# A minibinder against a bacterial Rrf2 family transcriptional regulator

Target sequence: MKISARGRYAVRGMLDVALNSRNFPTPLADISLRQAITISNLEQLFAKLRRAGLVRSVRGPGGGYFLAKAPHEITIADILRAVEEPLAPQAKTTDGEQEVAPGQRIDDLLIDVLWSRLTEQIRLMLESITLQDLVDEWEKSEPPGFIEHRYLFNI

Starting binder: EEDIDFDNMTFEEFEEYMREYYGEEYKNLGPEEKFEAYRKVMEHRIRARAKAKGVEPDVEAEWEKIIQ

Predicted structure:
Amino acid sequence: MKISARGRYAVRGMLDVALNSRNFPTPLADISLRQAITISNLEQLFAKLRRAGLVRSVRGPGGGYFLAKAPHEITIADILRAVEEPLAPQAKTTDGEQEVAPGQRIDDLLIDVLWSRLTEQIRLMLESITLQDLVDEWEKSEPPGFIEHRYLFNI
Amino acid sequence: EEDIDFDNMTFEEFEEYMREYYGEEYKNLGPEEKFEAYRKVMEHRIRARAKAKGVEPDVEAEWEKIIQ
Repeated sequence: MKISARGRYAVRGMLDVALNSRNFPTPLADISLRQAITISNLEQLFAKLRRAGLVRSVRGPGGGYFLAKAPHEITIADILRAVEEPLAPQAKTTDGEQEVAPGQRIDDLLIDVLWSRLTEQIRLMLESITLQDLVDEWEKSEPPGFIEHRYLFNI
Repeated sequence: EEDIDFDNMTFEEFEEYMREYYGEEYKNLGPEEKFEAYRKVMEHRIRARAKAKGVEPDVEAEWEKIIQ
């Protein structure tokens, strides 16, 4: 199971805000340059993140985004749900069709049970990981240059 | 949606981006400061790519490829 580009961009954008918005809001243009995500994609994602109450915006020159909650209050599942990333594969069933060949229906039932159990475990895992966990992991990997580059104009 | 190659922007493409999204903040920089901003951005992209690959970057060598 892969998280889509949409889901990865949303998590990366949120992490960027968590790392760079302590005293000033983070503009989408800064996130765009740091993360190599287009402004158009970020606008779509951040509109959804704002509607979900995960970020708040500041308008005007010098504006951008802050987190609306502490990073430890935001799970990865929250972020993925906010941008409508499916947390699990959806089984496609044909609802009006009741024809059952031996083996095929049994195999479908076993696959459905397996996927349901897998889906639940993935959901529980994503609900247990917070944005703060990612911040902590990023800081352990040592390049604080991500933070030091948030203002590109050091002048 | 424009296909910007953030990892290989020319200085002219960088300037167009900066004028679009930073406006007067960028315009008020002097010429040396504008090019230094470009170098800082491209060095960040170089380091980000190297980190994604799990290697140590040769930042100066990669920078020289960009400005050729």

Every structure and binding outcome described here was computed, and none was measured.

## The binder's N-terminal loop and the target's F153

The first design was E1->I + F6->L + E25->R. Binder E1 had hydrogen-bonded to target S40, F6 had rested against target L33, A36, I37 and T38, and E25 against target F153. In simulations of the complex, this variant was predicted to bind far less favorably than the starting binder, which remained the current lead. No reliable pose emerged, and the loss could not be assigned to any one substitution.

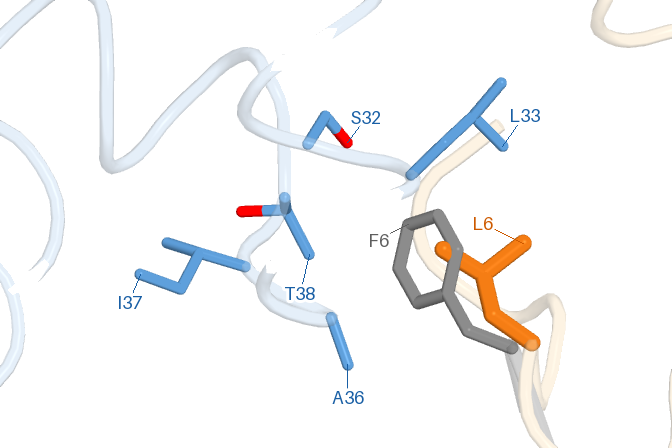
F6->L overlaid on the earlier pose near target L33 and A36–T38, with the old side chain gray, the new one orange and target residues blue. Here and below, any dashes link polar atoms that lie close in one sampled model; the text counts only contacts that most of the models share.

D3->T changed a binder loop residue with no steady hold on the target. Predicted binding strength seemed about level with the current lead, and the substitution was not kept. Threonine found no lasting partner either, which probably explained the indifference.

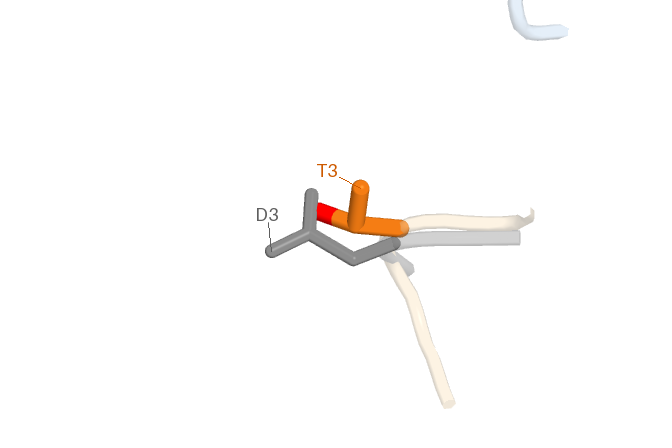
D3->T, with no target residue close enough to be drawn.

A37->F enlarged an alanine in the binder's helix 3 that touched target F153. This appeared to leave the binder about as potent as the current lead in the model, so alanine stayed. The new ring also met F153, suggesting room for bulk but little reward for it.

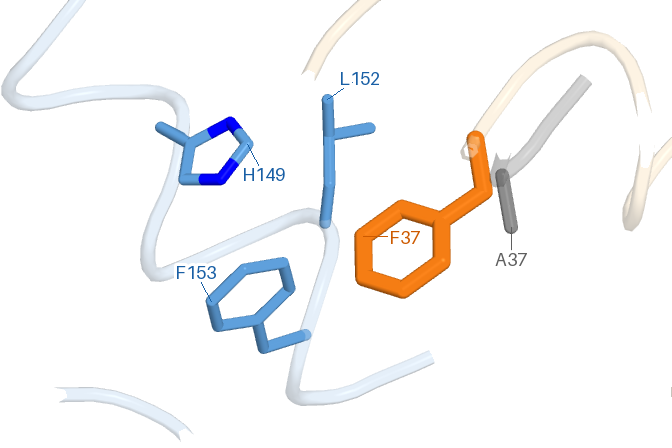
A37->F beside target H149, L152 and F153.

## The target's A29–S40 stretch

R45->E replaced a binder arginine in helix 3 that hydrogen-bonded to the backbone of target R34. The variant was expected to bind much more weakly than the current lead and had no trustworthy pose. The arginine had presumably donated to a backbone carbonyl, which glutamate cannot do, and the charge reversal may have added to the cost.

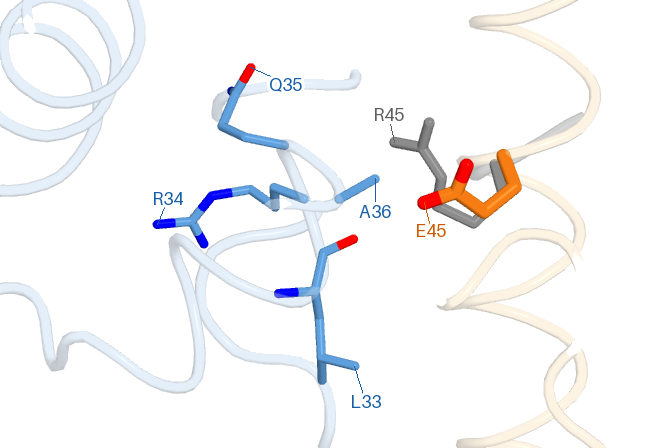
R45->E overlaid on the earlier pose near target L33–A36.

Y21->R altered a tyrosine in the binder's helix 1 that lay against target I39. The variant was computed to bind far less favorably than the current lead and could not be placed with confidence. A charged, flexible side chain was probably a poor partner for the greasy isoleucine.

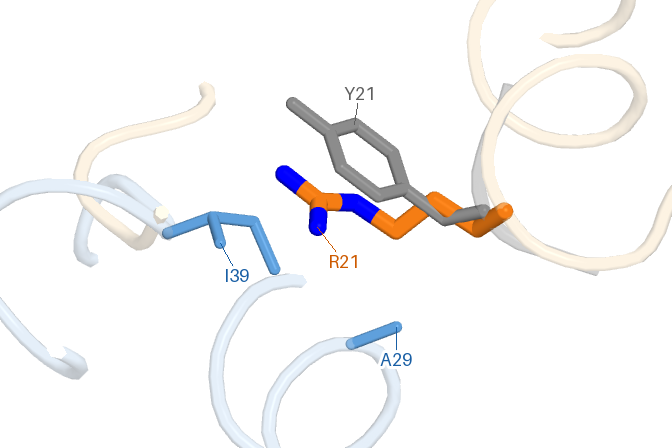
Y21->R overlaid on the earlier pose near target A29 and I39.

Next came Y17->N + Y21->F + A37->V. Binder Y17 had hydrogen-bonded to target S32 and the A29 backbone while covering target L33 and I39; binder Y21 and A37 had touched target I39 and F153, respectively. Computed binding strength seemed lower than for the current lead, with no dependable pose. Asparagine gave up much of the tyrosine's reach and nonpolar surface, a plausible cause, though it was not tested alone.

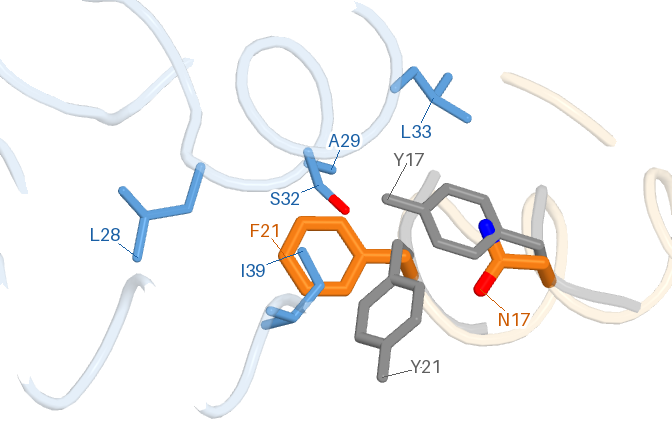
Y21->F and Y17->N overlaid on the earlier pose near target A29, S32, L33 and I39.

E1->V changed only the binder glutamate that hydrogen-bonded to target S40. By prediction, it made the binder far less potent than the current lead, and the placement became uncertain. Valine's side chain cannot hydrogen-bond, nor could that of the earlier isoleucine, so both results fitted a need for a polar group here.

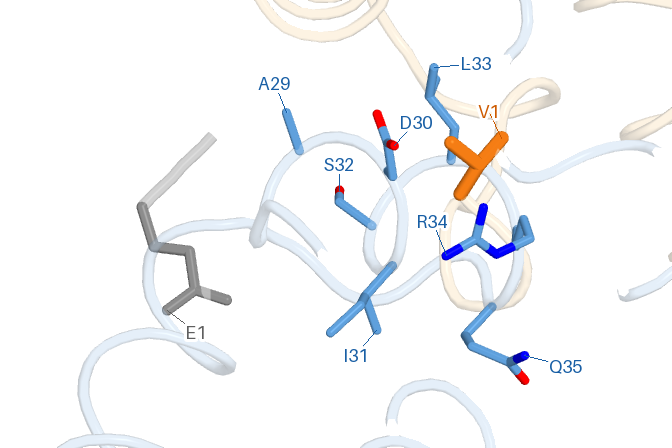
E1->V overlaid on the earlier pose, with target A29–Q35 drawn.

F6->S exchanged the binder ring that sat against target L33, A36, I37 and T38. The variant was predicted to bind much more weakly than the current lead and yielded no convincing complex. Small, polar serine presumably left this largely nonpolar patch uncovered.

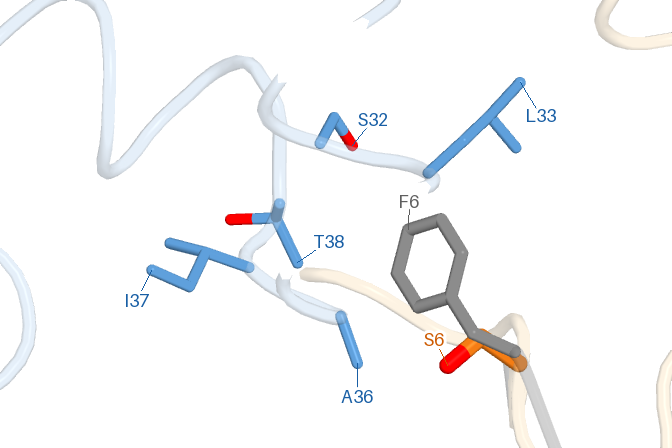
F6->S overlaid on the earlier pose near target L33 and A36–T38.

Y22->V replaced a binder tyrosine that nestled among target A29, L33 and F153 and hydrogen-bonded to both the side chain and backbone of target D30. The variant was predicted to bind less favorably than the current lead, without a settled pose. Valine probably could neither span the hydrophobic residues nor replace the hydroxyl.

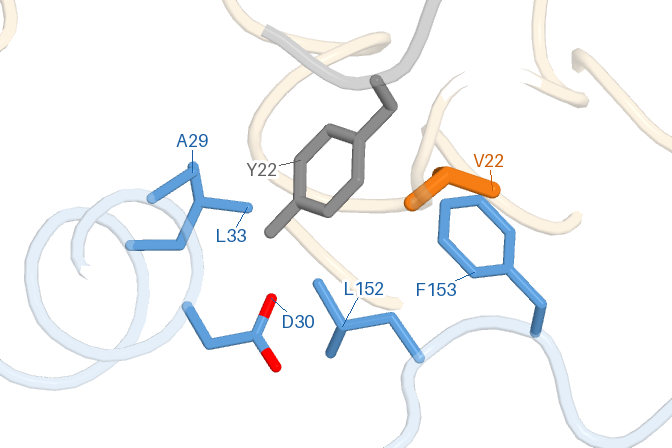
Y22->V overlaid on the earlier pose near target A29, D30, L33 and F153.

Y22->W + Y26->E + A37->F changed that same tyrosine along with binder Y26, which only grazed target F153, and binder A37, which also touched it. Modelled binding strength seemed far below the current lead's, and no pose was reliable. Since A37->F had been neutral alone, suspicion fell on the other two. Tryptophan lacked the hydroxyl for target D30, and glutamate may have put a charge near target F153, but these effects could not be separated.

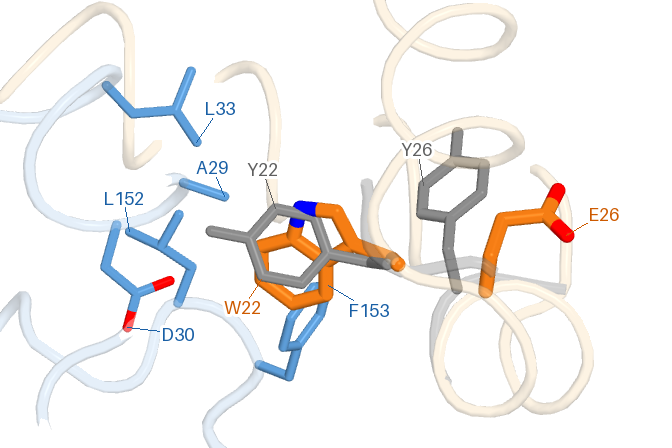
Y22->W and Y26->E overlaid on the earlier pose near target D30, L33 and F153.

Y17->F kept the binder ring that covered target L33 and I39 but removed the hydroxyl serving target S32 and the A29 backbone. The prediction was a binder far less potent than the current lead, with no secure placement. In this arrangement, the ring apparently relied on its hydrogen bonds.

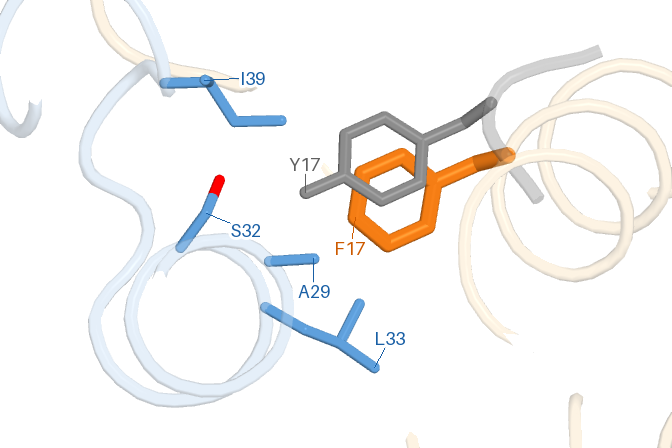
Y17->F beside target A29, S32, L33 and I39.

## Helix 3 and the target's W138–G145 segment

K51->H replaced a binder lysine that lay along target W138 and hydrogen-bonded to target S141. The variant was expected to bind more strongly than the current lead, and took its place. Histidine kept the W138 contact, hydrogen-bonded to both the side chain and backbone of S141, and also met target P143 and P144. Nearby, binder H44 gained a hydrogen bond to the target's G145 backbone, and binder R47 reached P144. A compact ring offering both a flat face and polar nitrogens probably suited this mixture of serine and prolines.

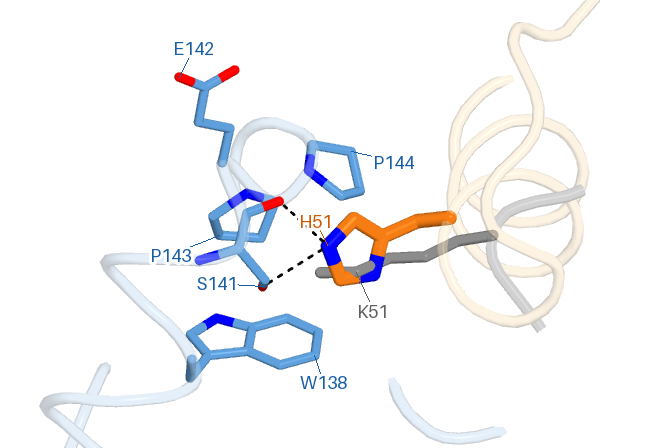
K51->H among target W138, S141, P143 and P144.

## Helix 1 and the N-terminal loop around target L33

F6->L + Y21->L was built on the H51 lead, where binder F6 touched target L33 and A36–T38, and binder Y21 touched target A29 and I39. This variant was predicted to bind more favorably than the current lead, and both substitutions were carried forward. Binder L6 retained target A36–T38 but let go of L33, which binder L21 picked up alongside A29 and I39. Binder Y17 traded its bond to the target's A29 backbone for one to the I39 backbone.

There were costs: binder M18 left target F153, binder Y22 lost its bond to the target's D30 backbone, and binder R45 came near the like-charged target R12. The leucines may have fitted the nonpolar surface better, though neither could be credited alone. Evidently F6->L, also present in the first design, was acceptable in this company.

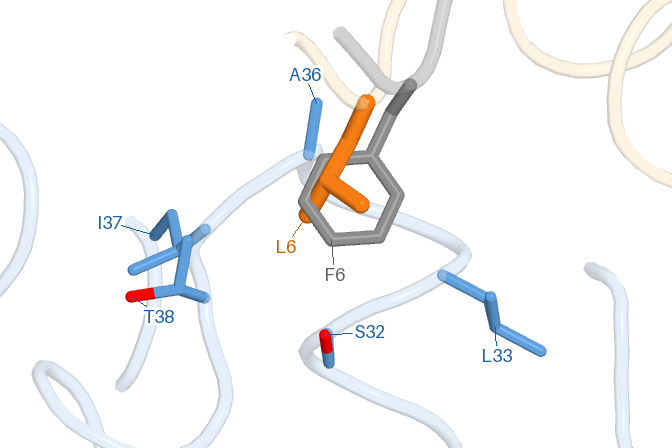
F6->L beside target L33 and A36–T38.

In D3->T + Y17->L + A48->Y, binder D3 had no steady contact and binder A48 just brushed target P144. Binder Y17 had covered target L33 and I39 and hydrogen-bonded to target S32 and the I39 backbone. Predicted binding strength seemed higher than for the current lead, and this design became the lead.

Binder Y48 settled against target W138 and binder T3 against target Y9, while binder L17 hardly reached target L33. The N-terminus also rearranged: binder E1 and E2 hydrogen-bonded through their backbones to target T38, and E2 met target Y9. Binder L6 lost target I37 and T38, and binder Y22 lost target L33. The new contacts may have outweighed the loss of Y17, which had been so costly in the starting binder, but no single substitution could take the credit.

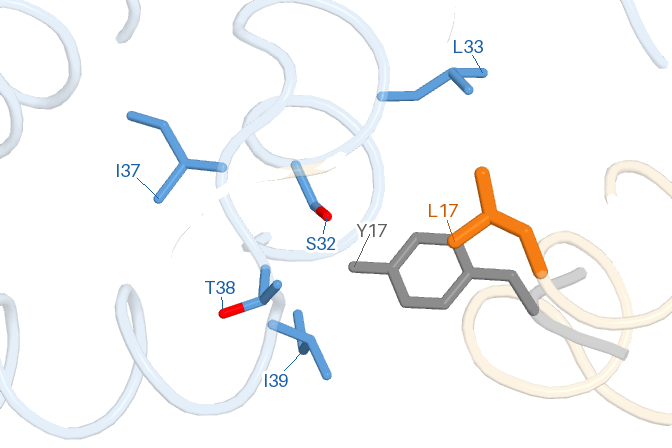
Y17->L near target S32, L33 and I39.

I4->F enlarged a binder loop residue that lay on target A36–T38 and shared a backbone hydrogen bond with A36. It appeared to leave predicted potency about equal to the current lead's and was not adopted. The ring kept those contacts and added target S32, and binder E2 gained another backbone bond to target T38, but binder L6 lost target A36. Gains and losses perhaps cancelled.

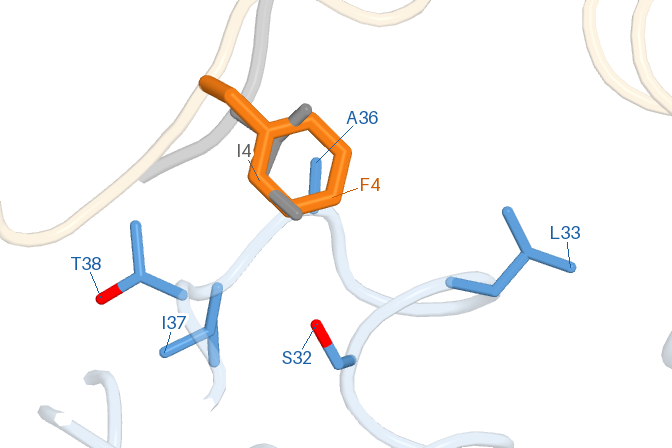
I4->F beside target S32, L33 and A36–T38.

L6->F + L21->I changed binder L6, which touched target L33 and A36, and binder L21, which touched target A29, S32, L33 and I39. The variant was expected to bind more weakly than the current lead and was set aside. F6 kept the same partners, whereas I21 lost target S32. Binder M18 also lost target L33 and binder Y22 its bond to the target's A29 backbone, although binder R45 regained the target's R34 backbone. Beta-branched isoleucine may have sat less well in the helix, but its effect was not isolated.

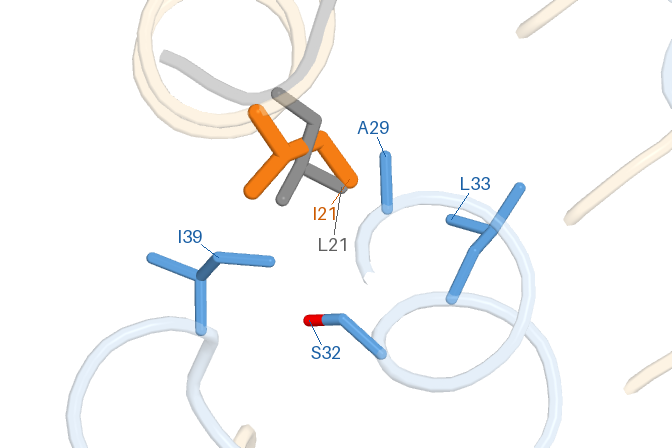
L21->I beside target A29, S32, L33 and I39.

## The interface as a whole

The best design carried D3->T + F6->L + Y17->L + Y21->L + A48->Y + K51->H. It was predicted to bind far better than the starting binder, with a confidently modelled interface.

Final binder: EETIDLDNMTFEEFEELMRELYGEEYKNLGPEEKFEAYRKVMEHRIRYRAHAKGVEPDVEAEWEKIIQ

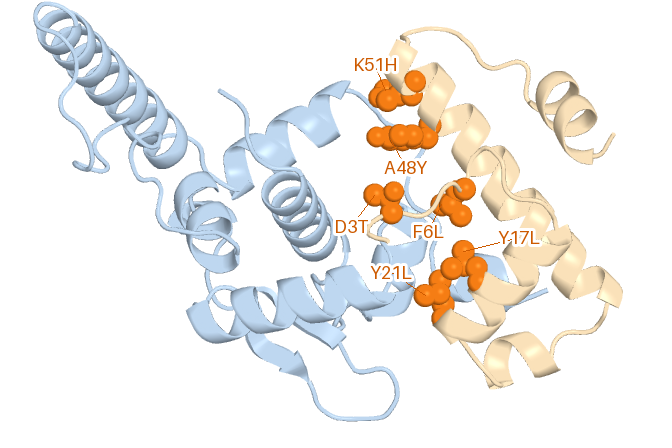
The final complex, with the target pale blue, the binder pale orange and side chains that differ from the start as orange spheres.

The predictions favored nonpolar cover for target A29, L33, A36 and I39, supplied by binder I4, L6, M18, L21 and V41, with the N-terminal backbone pairing to target A36 and T38. They favored tyrosine at binder position 22, bridging target D30 and F153. Along target W138–G145, they favored rings able to hydrogen-bond: H51 most clearly, supported by H44 and possibly Y48.

Extra bulk at binder positions 4 and 37 brought no predicted gain. The substitutions to avoid, at least in the starting binder, were a nonpolar residue at 1, a small polar one at 6, a positive charge at 21, valine at 22 and a negative charge at 45. Replacing binder Y17 was favored only together with new contacts elsewhere.